The target is acylphosphatase from Hexapoda, and the sequence shown may be one domain of the full protein.

Target sequence: MSSSSSSEEGLVRVDFKVFGRVQGVFFRKFTQKEGRTLGLRGYCRNTSEGTVAGVLEGPIAKVEQMKGWLQTVGSPQSRIDRAEFSLATPIPDYSFKGLFGIERTL

Starting nanobody, numbered like the target by simple position along the chain: QVQLVESGGGLVQAGDSLRLSCAASGRTSSILYMGWFRQAPGKERERVASINVLTGRTDYADSVKGRFTISRDNAKRTLYLQMNTLKPEDTAVYYCAAWVPFSGLYWGQGTQVTVSS

Backbone model:
């Protein structure tokens, strides 16, 4: 009768930064598409250092899938040198109202 | 926890085909993505093709789309790259890679492909 006992049911947040030839190659558009396909919320943006950075929020299994995508797939014209990720932090609810988005460069 | 060994490279003429193989061993049931990368002398390593092990979805770099095909034999735990219509620009060391959730990205030692004109 009890509710779930799964350790994978909660939401997590991971911040990320992707290095390489990742600007001017539609990387953010493909990242948005994949994030939405996985049901993640968050965003990505270009940075002044030439990287793409952002936030992933969702179930840990889907976040792990997205981390794999960011390191092994990317957009067709990108060259991914490496990606950096924060530790996954449990969150009580999503910080973002809508689907995974693209934000302006700050 | 995962070991990857590539084979099938060699010296070929432009227009030829080659098939690369990557044998995976160890804790292979945990692999979520596999892929082929390549690195030519003096250049950065670039993604050639990838496959999602759960869904079978494949993705290709624009430079190889239509010429290369990635596939996987689950029973043998082997990843393949069929390379058709090879060009001198395809000359590189080709690496197999595997992504394991919570563990990271694993690389093979590479296999040389040389395409002469």
């Amino acid at each position: 009768m009890s509710s779930s006992s799964s350790s994978e049911e909660g939401l997590v947040r991971v911040d990320f930064k992707v290095f390489g030839r990742v600007q001017g190659v539609f990387f953010r558009k493909f990242t948005q598409k994949e994030g939405r396909t996985l049901g993640l919320r968050g965003y990505c943006r270009n940075t002044s250092e030439g990287t793409v950075a952002g936030v992933l929020e969702g179930p840990i299994a889907k976040v792990e899938q997205m981390k794999g995508w960011l390191q092994t797939v990317g957009s067709p014209q990108s060259r991914i040198d490496r990606a950096e990720f924060s530790l996954a932090t449990p969150i009580p609810d999503y910080s973002f109202k809508g689907l995974f988005g693209i934000e302006r460069t700050l | 926890q995962v070991q990857l060994v590539e084979s099938g490279g060699g010296l070929v003429q432009a227009g030829d085909s080659l098939r690369l193989s990557c044998a995976a061993s160890g804790r292979t049931s945990s692999i979520l993505y596999m892929g082929w990368f390549r690195q030519a002398p003096g250049k950065e390593r670039e993604r050639v093709a990838s496959i999602n092990v759960l869904t079978g979805r494949t993705d290709y770099a624009d430079s190889v789309k239509g010429r290369f095909t990635i596939s996987r034999d689950n029973a043998k735990r082997t990843l393949y790259l069929q390379m058709n219509t090879l060009k001198p620009e395809d000359t590189a060391v080709y690496y197999c890679a595997a992504w394991v959730p919570f563990s990271g990205l694993y690389w093979g030692q590479g296999t040389q492909v040389t395409v002469s004109s």

Every structure and every ranking described here was computed by a prediction model, and none has been tested at the bench.

## Leu32 to Tyr

The first mutant carried a single replacement in the binder's CDR1, Leu32 to Tyr. It ranked worse than the starting design, which therefore remained the incumbent, the best design so far. In the incumbent, Leu32 packed against the target's Gln65, on a helix that forms much of the binding site. The model could not place Tyr32 reliably, so there are no new contacts to compare. Tyrosine is bulkier than leucine and carries a polar hydroxyl, and it may not have suited a spot that held a compact aliphatic side chain.

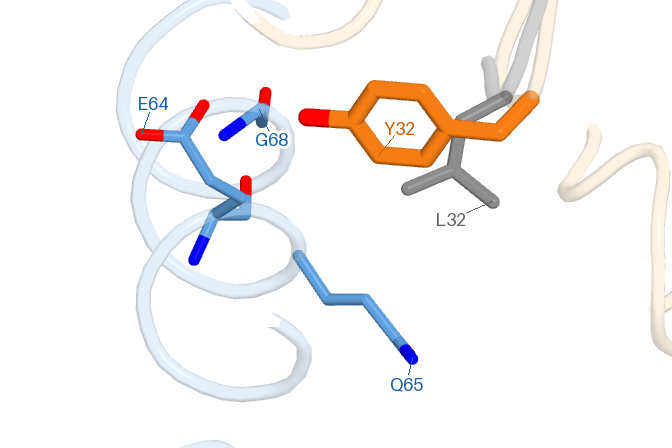
Leu32 to Tyr in close-up, with the old side chain in gray, the new one in orange and target residues Glu64, Gln65 and Gly68 in blue. Here and below, any dashes link polar atoms that lie close in one sampled model; the text counts only contacts that most of the models share.

## Ser50 to Met and Trp99 to Glu

Two replacements came together: Ser50 to Met in CDR2 and Trp99 to Glu in CDR3. The mutant was predicted to bind more weakly than the starting design, which stayed the incumbent. Ser50 had made only marginal contact with the target's Thr72 and Val73. Trp99 had done much more, packing on Lys67, Gly68 and Gln71 while its side chain hydrogen-bonded to the backbone of Glu64. Neither new residue received a trustworthy position. Glutamate lacks tryptophan's broad aromatic surface, which may have mattered, but the pair cannot be separated.

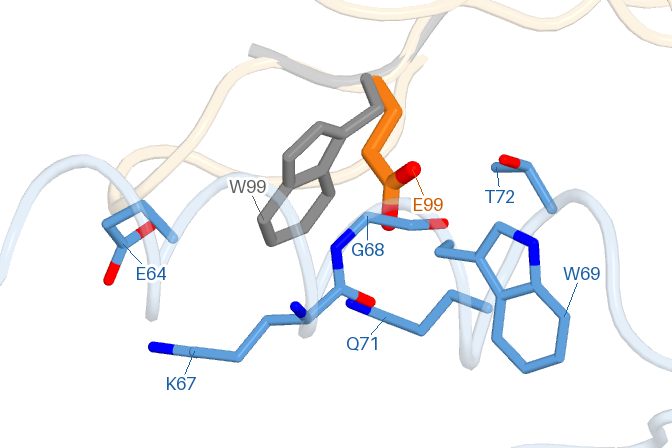
Trp99 to Glu, laid onto the incumbent's pose, beside target residues Glu64, Lys67, Gly68, Trp69, Gln71 and Thr72.

## Leu32 to Phe and Phe102 to Ser

This mutant combined Leu32 to Phe in CDR1 with Phe102 to Ser in CDR3. Its predicted affinity was lower, and the starting design was kept. Before the change, Leu32 packed on Gln65, while Phe102 packed on Ile60 and Glu64 and its backbone hydrogen-bonded to Glu64. The model was unsure where either replacement would sit. Serine is too small to cover the area phenylalanine did, a possible reason for the loss, though the swap at position 32 may have contributed.

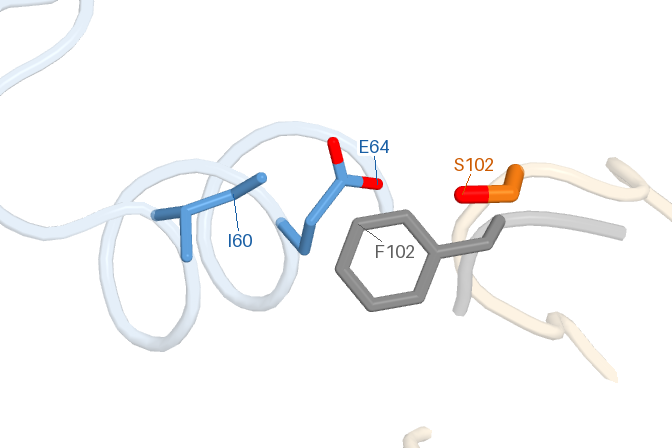
Phe102 to Ser in close-up, with target residues Ile60 and Glu64.

## Pro101 to Ala and Phe102 to Arg

Here two neighbors in CDR3 changed, Pro101 to Ala and Phe102 to Arg. The mutant ranked far better than the starting design and became the incumbent. Pro101 had hardly met Glu64, whereas Ala101 packed on it. Arg102 kept what Phe102 had: packing on Ile60 and Glu64, and the hydrogen bond from its own backbone to Glu64. Elsewhere, Leu32 now also packed on Glu64 and Leu105 on Gln71, while Tyr33 lost its hydrogen bond to the backbone of Gln65. Arginine's positive charge probably suits a place beside the acidic Glu64, although no salt bridge was modelled. How much each replacement gave is unknown.

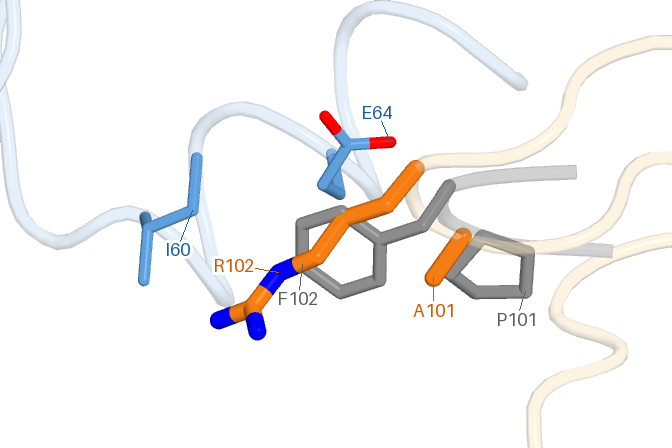
Pro101 to Ala and Phe102 to Arg, with target residues Ile60 and Glu64.

## Asp59 to Phe

The next replacement, made on the new incumbent, was Asp59 to Phe in CDR2. It brought a predicted gain, and the mutant was carried forward. Both the old and the new side chain packed on the target's Val73, so the list of contacts did not change. The kind of contact did: a large aromatic ring is a more natural partner for valine than a charged carboxylate, which is the likely reason for the improvement.

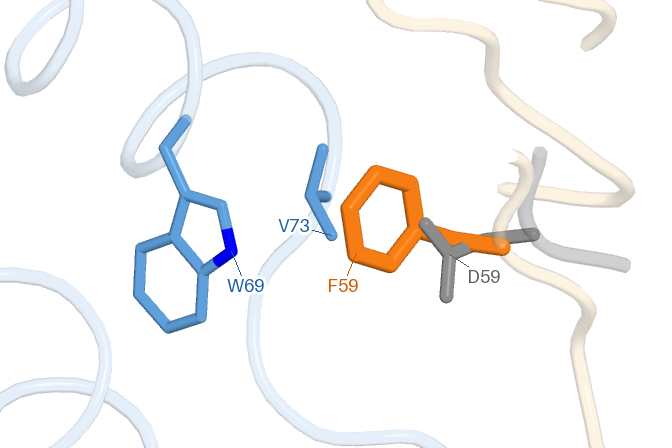
Asp59 to Phe in close-up, with target residues Trp69 and Val73.

## Leu54 to Tyr

Leu54, also in CDR2, was replaced by Tyr. The mutant ranked worse, so the incumbent was unchanged. Leu54 only grazed the target's Gln65, and Tyr54 did the same. The contacts therefore do not explain the loss.

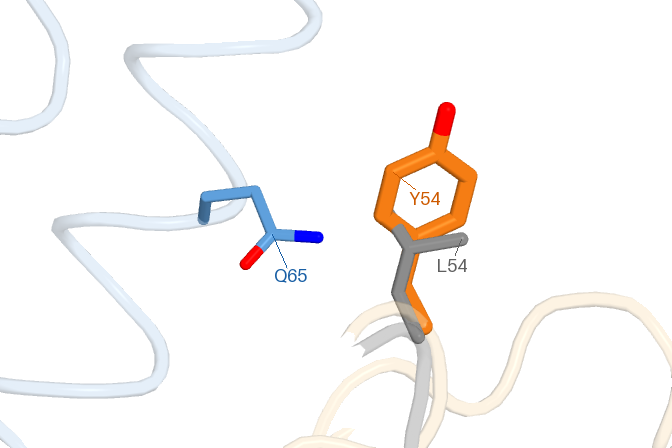
Leu54 to Tyr in close-up, with target residue Gln65.

## Tyr33 to Leu and Leu54 to Asn

This pair joined Tyr33 to Leu in CDR1 with Leu54 to Asn in CDR2. It was predicted to bind far more weakly than the incumbent, which was retained. Tyr33 had been a center of contact, packing on Gln65, Gly68, Trp69, Thr72 and Val73, while Leu54 had only skimmed Gln65. Neither replacement could be positioned with confidence. Leucine is hydrophobic but has no aromatic ring, so it may not cover the same stretch of helix. The change at position 54 may also have played a part.

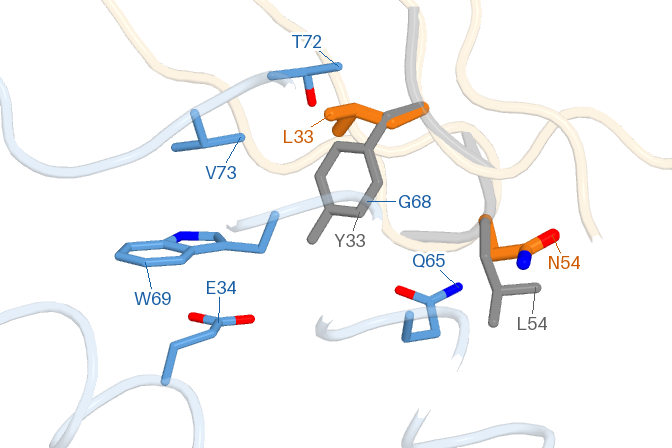
Tyr33 to Leu and Leu54 to Asn, laid onto the incumbent's pose, with target residues Glu34, Gln65, Gly68, Trp69, Thr72 and Val73.

## Tyr33 to His and Leu54 to Ser

The same two positions changed again, this time Tyr33 to His and Leu54 to Ser. Predicted affinity was much lower, and the incumbent stood. The contacts at stake were those of the previous mutant, and once more the model offered no dependable placement for the new side chains. Histidine is aromatic, but its ring is smaller and more polar than tyrosine's, so an aromatic ring alone may not be enough at position 33. The double change leaves that inference tentative.

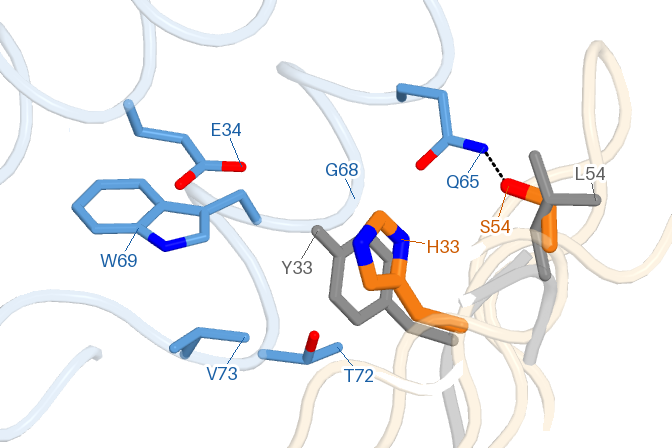
Tyr33 to His and Leu54 to Ser, with target residues Glu34, Gln65, Gly68, Trp69, Thr72 and Val73.

## Asn52 to Gln

In CDR2, Asn52 was replaced by Gln. The mutant ranked level with the incumbent and was not carried forward. Asn52 hydrogen-bonded to the side chain of the target's Gln65, and Gln52 did too. Tyr33 also regained its hydrogen bond to the backbone of Gln65, without a visible benefit in the ranking. Both residues end in the same amide group, which fits the near-identical result.

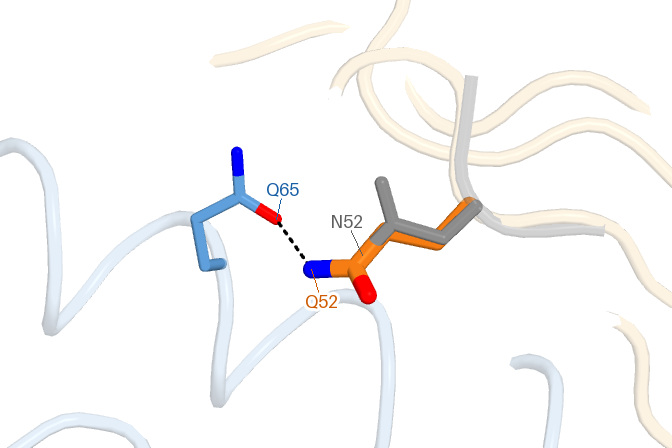
Asn52 to Gln in close-up, with target residue Gln65.

## Tyr33 to Arg and Trp99 to Phe

Two aromatic residues changed at once: Tyr33 to Arg in CDR1 and Trp99 to Phe in CDR3. The mutant ranked far worse, leaving the incumbent in place. Tyr33 still packed on its five helix residues. Trp99 packed on Lys67, Gly68, Gln71 and Phe85, and its side chain hydrogen-bonded to the backbone of Glu64. The prediction settled on no clear position for Arg33 or Phe99. Arginine brings charge in place of an aromatic ring, and phenylalanine is smaller than tryptophan and cannot hydrogen-bond through its side chain. Either could account for the loss.

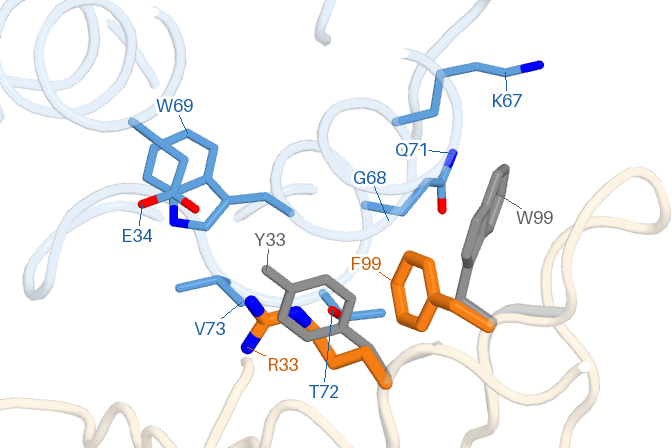
Tyr33 to Arg and Trp99 to Phe, laid onto the incumbent's pose, with target residues Glu34, Lys67, Gly68, Trp69, Gln71, Thr72 and Val73.

## Leu32 to Asn

Leu32 in CDR1 was replaced by Asn, with nothing else altered. A large predicted loss followed, and the incumbent was kept. Leu32 had packed on Glu64 and Gln65, but Asn32 had no reliable modelled position. Asparagine is close to leucine in size but polar, which suggests that the aliphatic character of Leu32 matters.

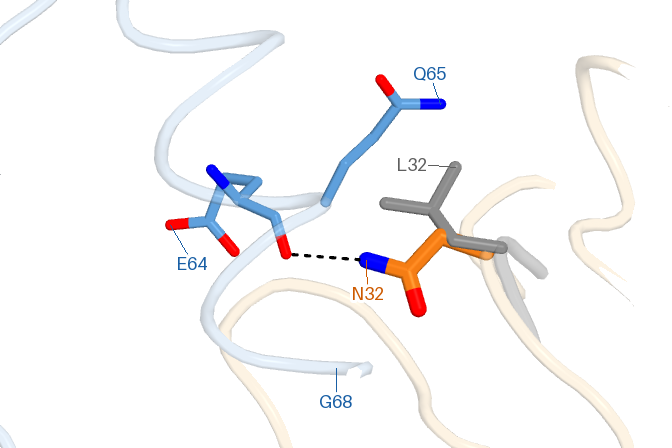
Leu32 to Asn in close-up, with target residues Glu64, Gln65 and Gly68.

## Tyr33 to Ser

Tyr33 was replaced by Ser, this time alone. The mutant was predicted to bind far more weakly than the incumbent, which stayed. Tyr33's packing on Gln65, Gly68, Trp69, Thr72 and Val73 was at stake, and Ser33 could not be placed confidently. With no second replacement to share the blame, the loss belongs to this position. Serine keeps a hydroxyl but has no ring, so the missing aromatic bulk is the likely cause.

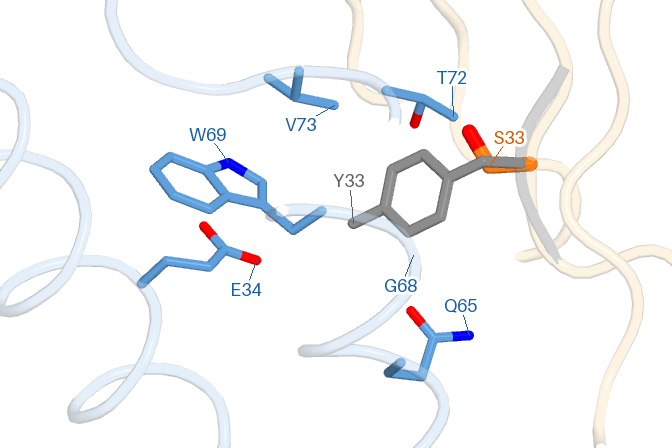
Tyr33 to Ser, laid onto the incumbent's pose, with target residues Glu34, Gln65, Gly68, Trp69, Thr72 and Val73.

## Tyr33 to Thr and Ser50 to His

Tyr33 to Thr in CDR1 was paired with Ser50 to His in CDR2. The mutant fell far below the incumbent in the ranking, and the incumbent was retained. Ser50's side chain had been hydrogen-bonding to the backbone of Thr72, next to the area covered by Tyr33. Neither new side chain had a trustworthy pose. Threonine, like serine, is small and has no ring, which may explain much of the loss, but the effect of His50 cannot be isolated.

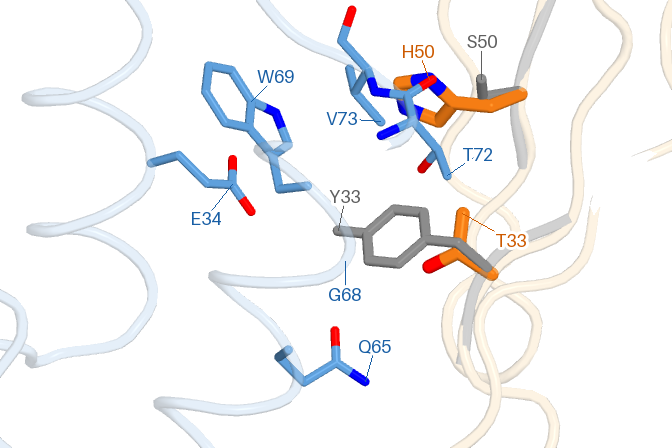
Tyr33 to Thr and Ser50 to His, laid onto the incumbent's pose, with target residues Glu34, Gln65, Gly68, Trp69, Thr72 and Val73.

## Leu32 to Gly and Arg102 to Leu

This mutant paired Leu32 to Gly in CDR1 with Arg102 to Leu in CDR3. Its predicted affinity was far lower, so the incumbent held. Leu32's packing on Glu64 and Gln65 disappeared, as Gly32 made no lasting contact with the target. Leu102 kept the backbone hydrogen bond to Glu64 and packed on both Glu64 and Ile60, one residue more than Arg102 had touched. Ala101 packed on Glu64 as well. The missing side chain at position 32 is a plausible cause, as is the lost positive charge near Glu64.

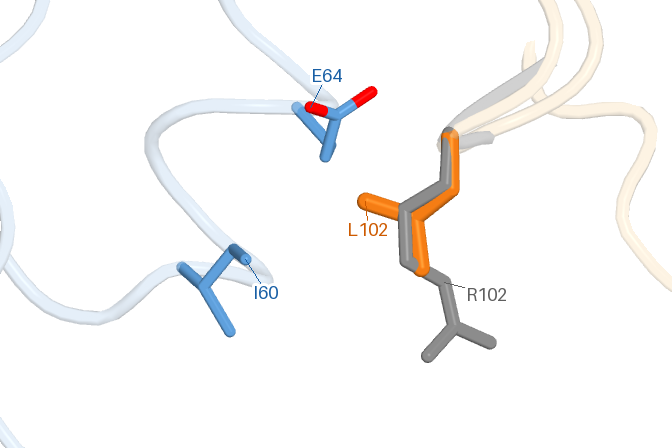
Arg102 to Leu in close-up, with target residues Ile60 and Glu64.

## Ser50 to Ile and Leu105 to Met

The replacements were Ser50 to Ile in CDR2 and Leu105 to Met in CDR3. The mutant ranked far better and became the new incumbent. Ser50's hydrogen bond to the backbone of Thr72 gave way to packing by Ile50 on Thr72 and Val73. Met105 kept Leu105's contact with Gln71 and added Thr72. Around them, Tyr33 gained hydrogen bonds to both the backbone and the side chain of Gln65, and Arg47 gained one to the backbone of Pro76, while Phe37 no longer packed on Thr72. More hydrophobic surface against Thr72 and Val73 probably helped, though the two replacements cannot be credited separately.

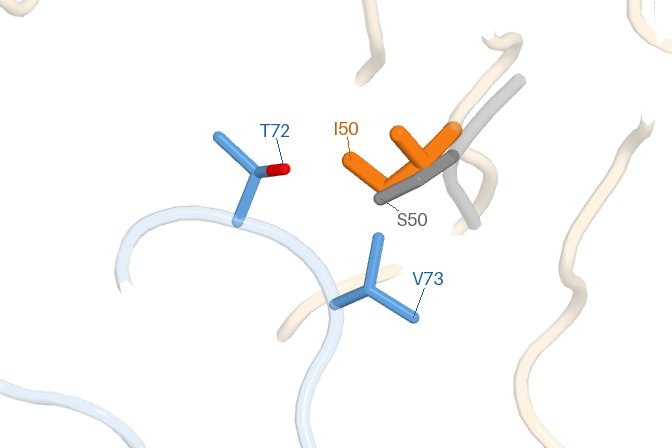
Ser50 to Ile in close-up, with target residues Thr72 and Val73.

## Arg57 to Asn

On the new incumbent, Arg57 in CDR2 was replaced by Asn. The ranking barely moved, and the incumbent was kept. Arg57 had formed a salt bridge with the target's Glu34, while Asn57 made no steady contact. Charged groups give up contacts with water when they pair, which may be why losing this salt bridge cost so little in the prediction.

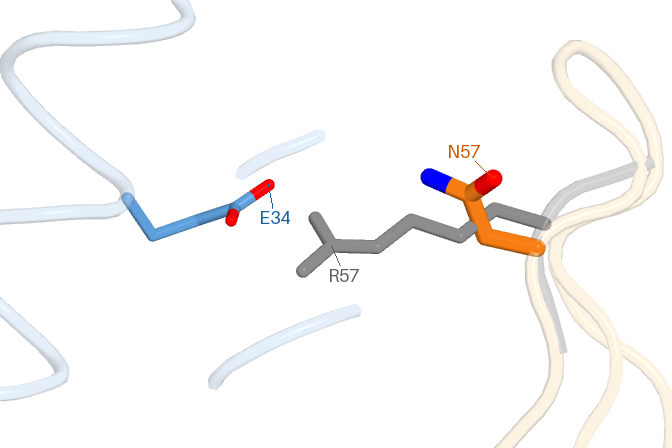
Arg57 to Asn in close-up, with target residue Glu34.

## Ile50 to Met and Phe59 to Gly

Two CDR2 positions changed together, Ile50 to Met and Phe59 to Gly. The mutant was predicted to bind far more weakly, and the incumbent remained. Ile50 had packed on Thr72 and Val73, but Met50 reached only Thr72. Phe59 had packed on Val73, and Gly59 touched nothing steadily. Leu54 gained packing on Gln65, while Tyr33 and Asn52 each lost a hydrogen bond to that side chain. Val73 thus lost two hydrophobic partners, a likely reason for the drop, with the share of each unknown.

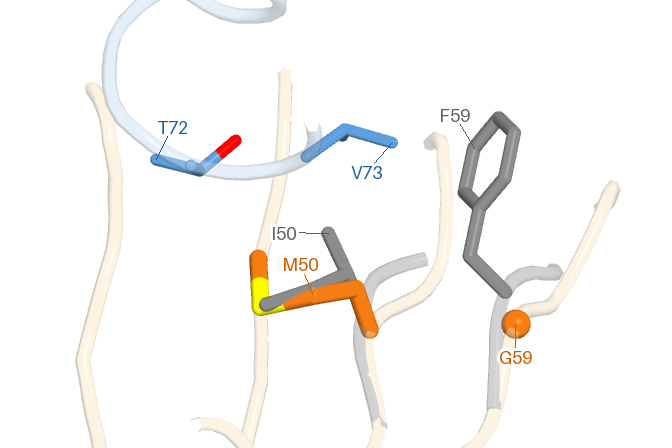
Ile50 to Met and Phe59 to Gly, with target residues Thr72 and Val73.

## The best design

The overall best was the mutant that introduced Ile50 and Met105. It also carried Ala101, Arg102 and Phe59 from earlier steps, and it ranked far better than the starting design.

Best design: QVQLVESGGGLVQAGDSLRLSCAASGRTSSILYMGWFRQAPGKERERVAIINVLTGRTFYADSVKGRFTISRDNAKRTLYLQMNTLKPEDTAVYYCAAWVARSGMYWGQGTQVTVSS

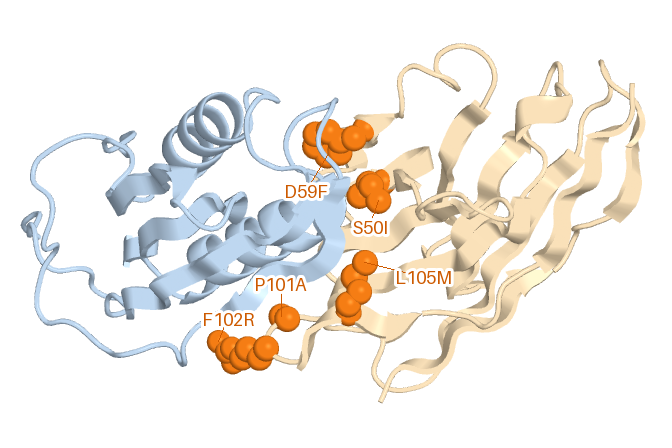
The whole complex, with the target in pale blue, the binder in pale orange and the side chains that differ from the start as orange spheres.

## What this target wants from a binder

The predictions favor a binder that covers the helix from Ile60 to Val73 with mostly hydrophobic and aromatic side chains. Tyr33 is the clearest requirement. Serine alone caused a large predicted loss, and Leu, His, Arg and Thr all did badly alongside other changes. Position 32 favors leucine: Tyr and Asn each ranked worse alone, and Phe and Gly appeared only in pairs that lost.

Near Thr72 and Val73, the predictions favor phenylalanine at 59, which improved on aspartate by itself, and probably isoleucine at 50, with methionine at 105 as a possible helper. Trp99 is best left alone, though both of its replacements were tested in pairs. Beside Glu64, arginine at 102 with alanine at 101 looks favorable, again as a pair.

Some positions are more forgiving. Asn52 and Gln52 served equally well as partners for Gln65, and the salt bridge from Arg57 to Glu34 appears dispensable. Leu54 is better kept than changed to tyrosine, for reasons the contacts do not show. Above all, the predictions advise against small or polar side chains at 32 and 33, where the binder meets the helix.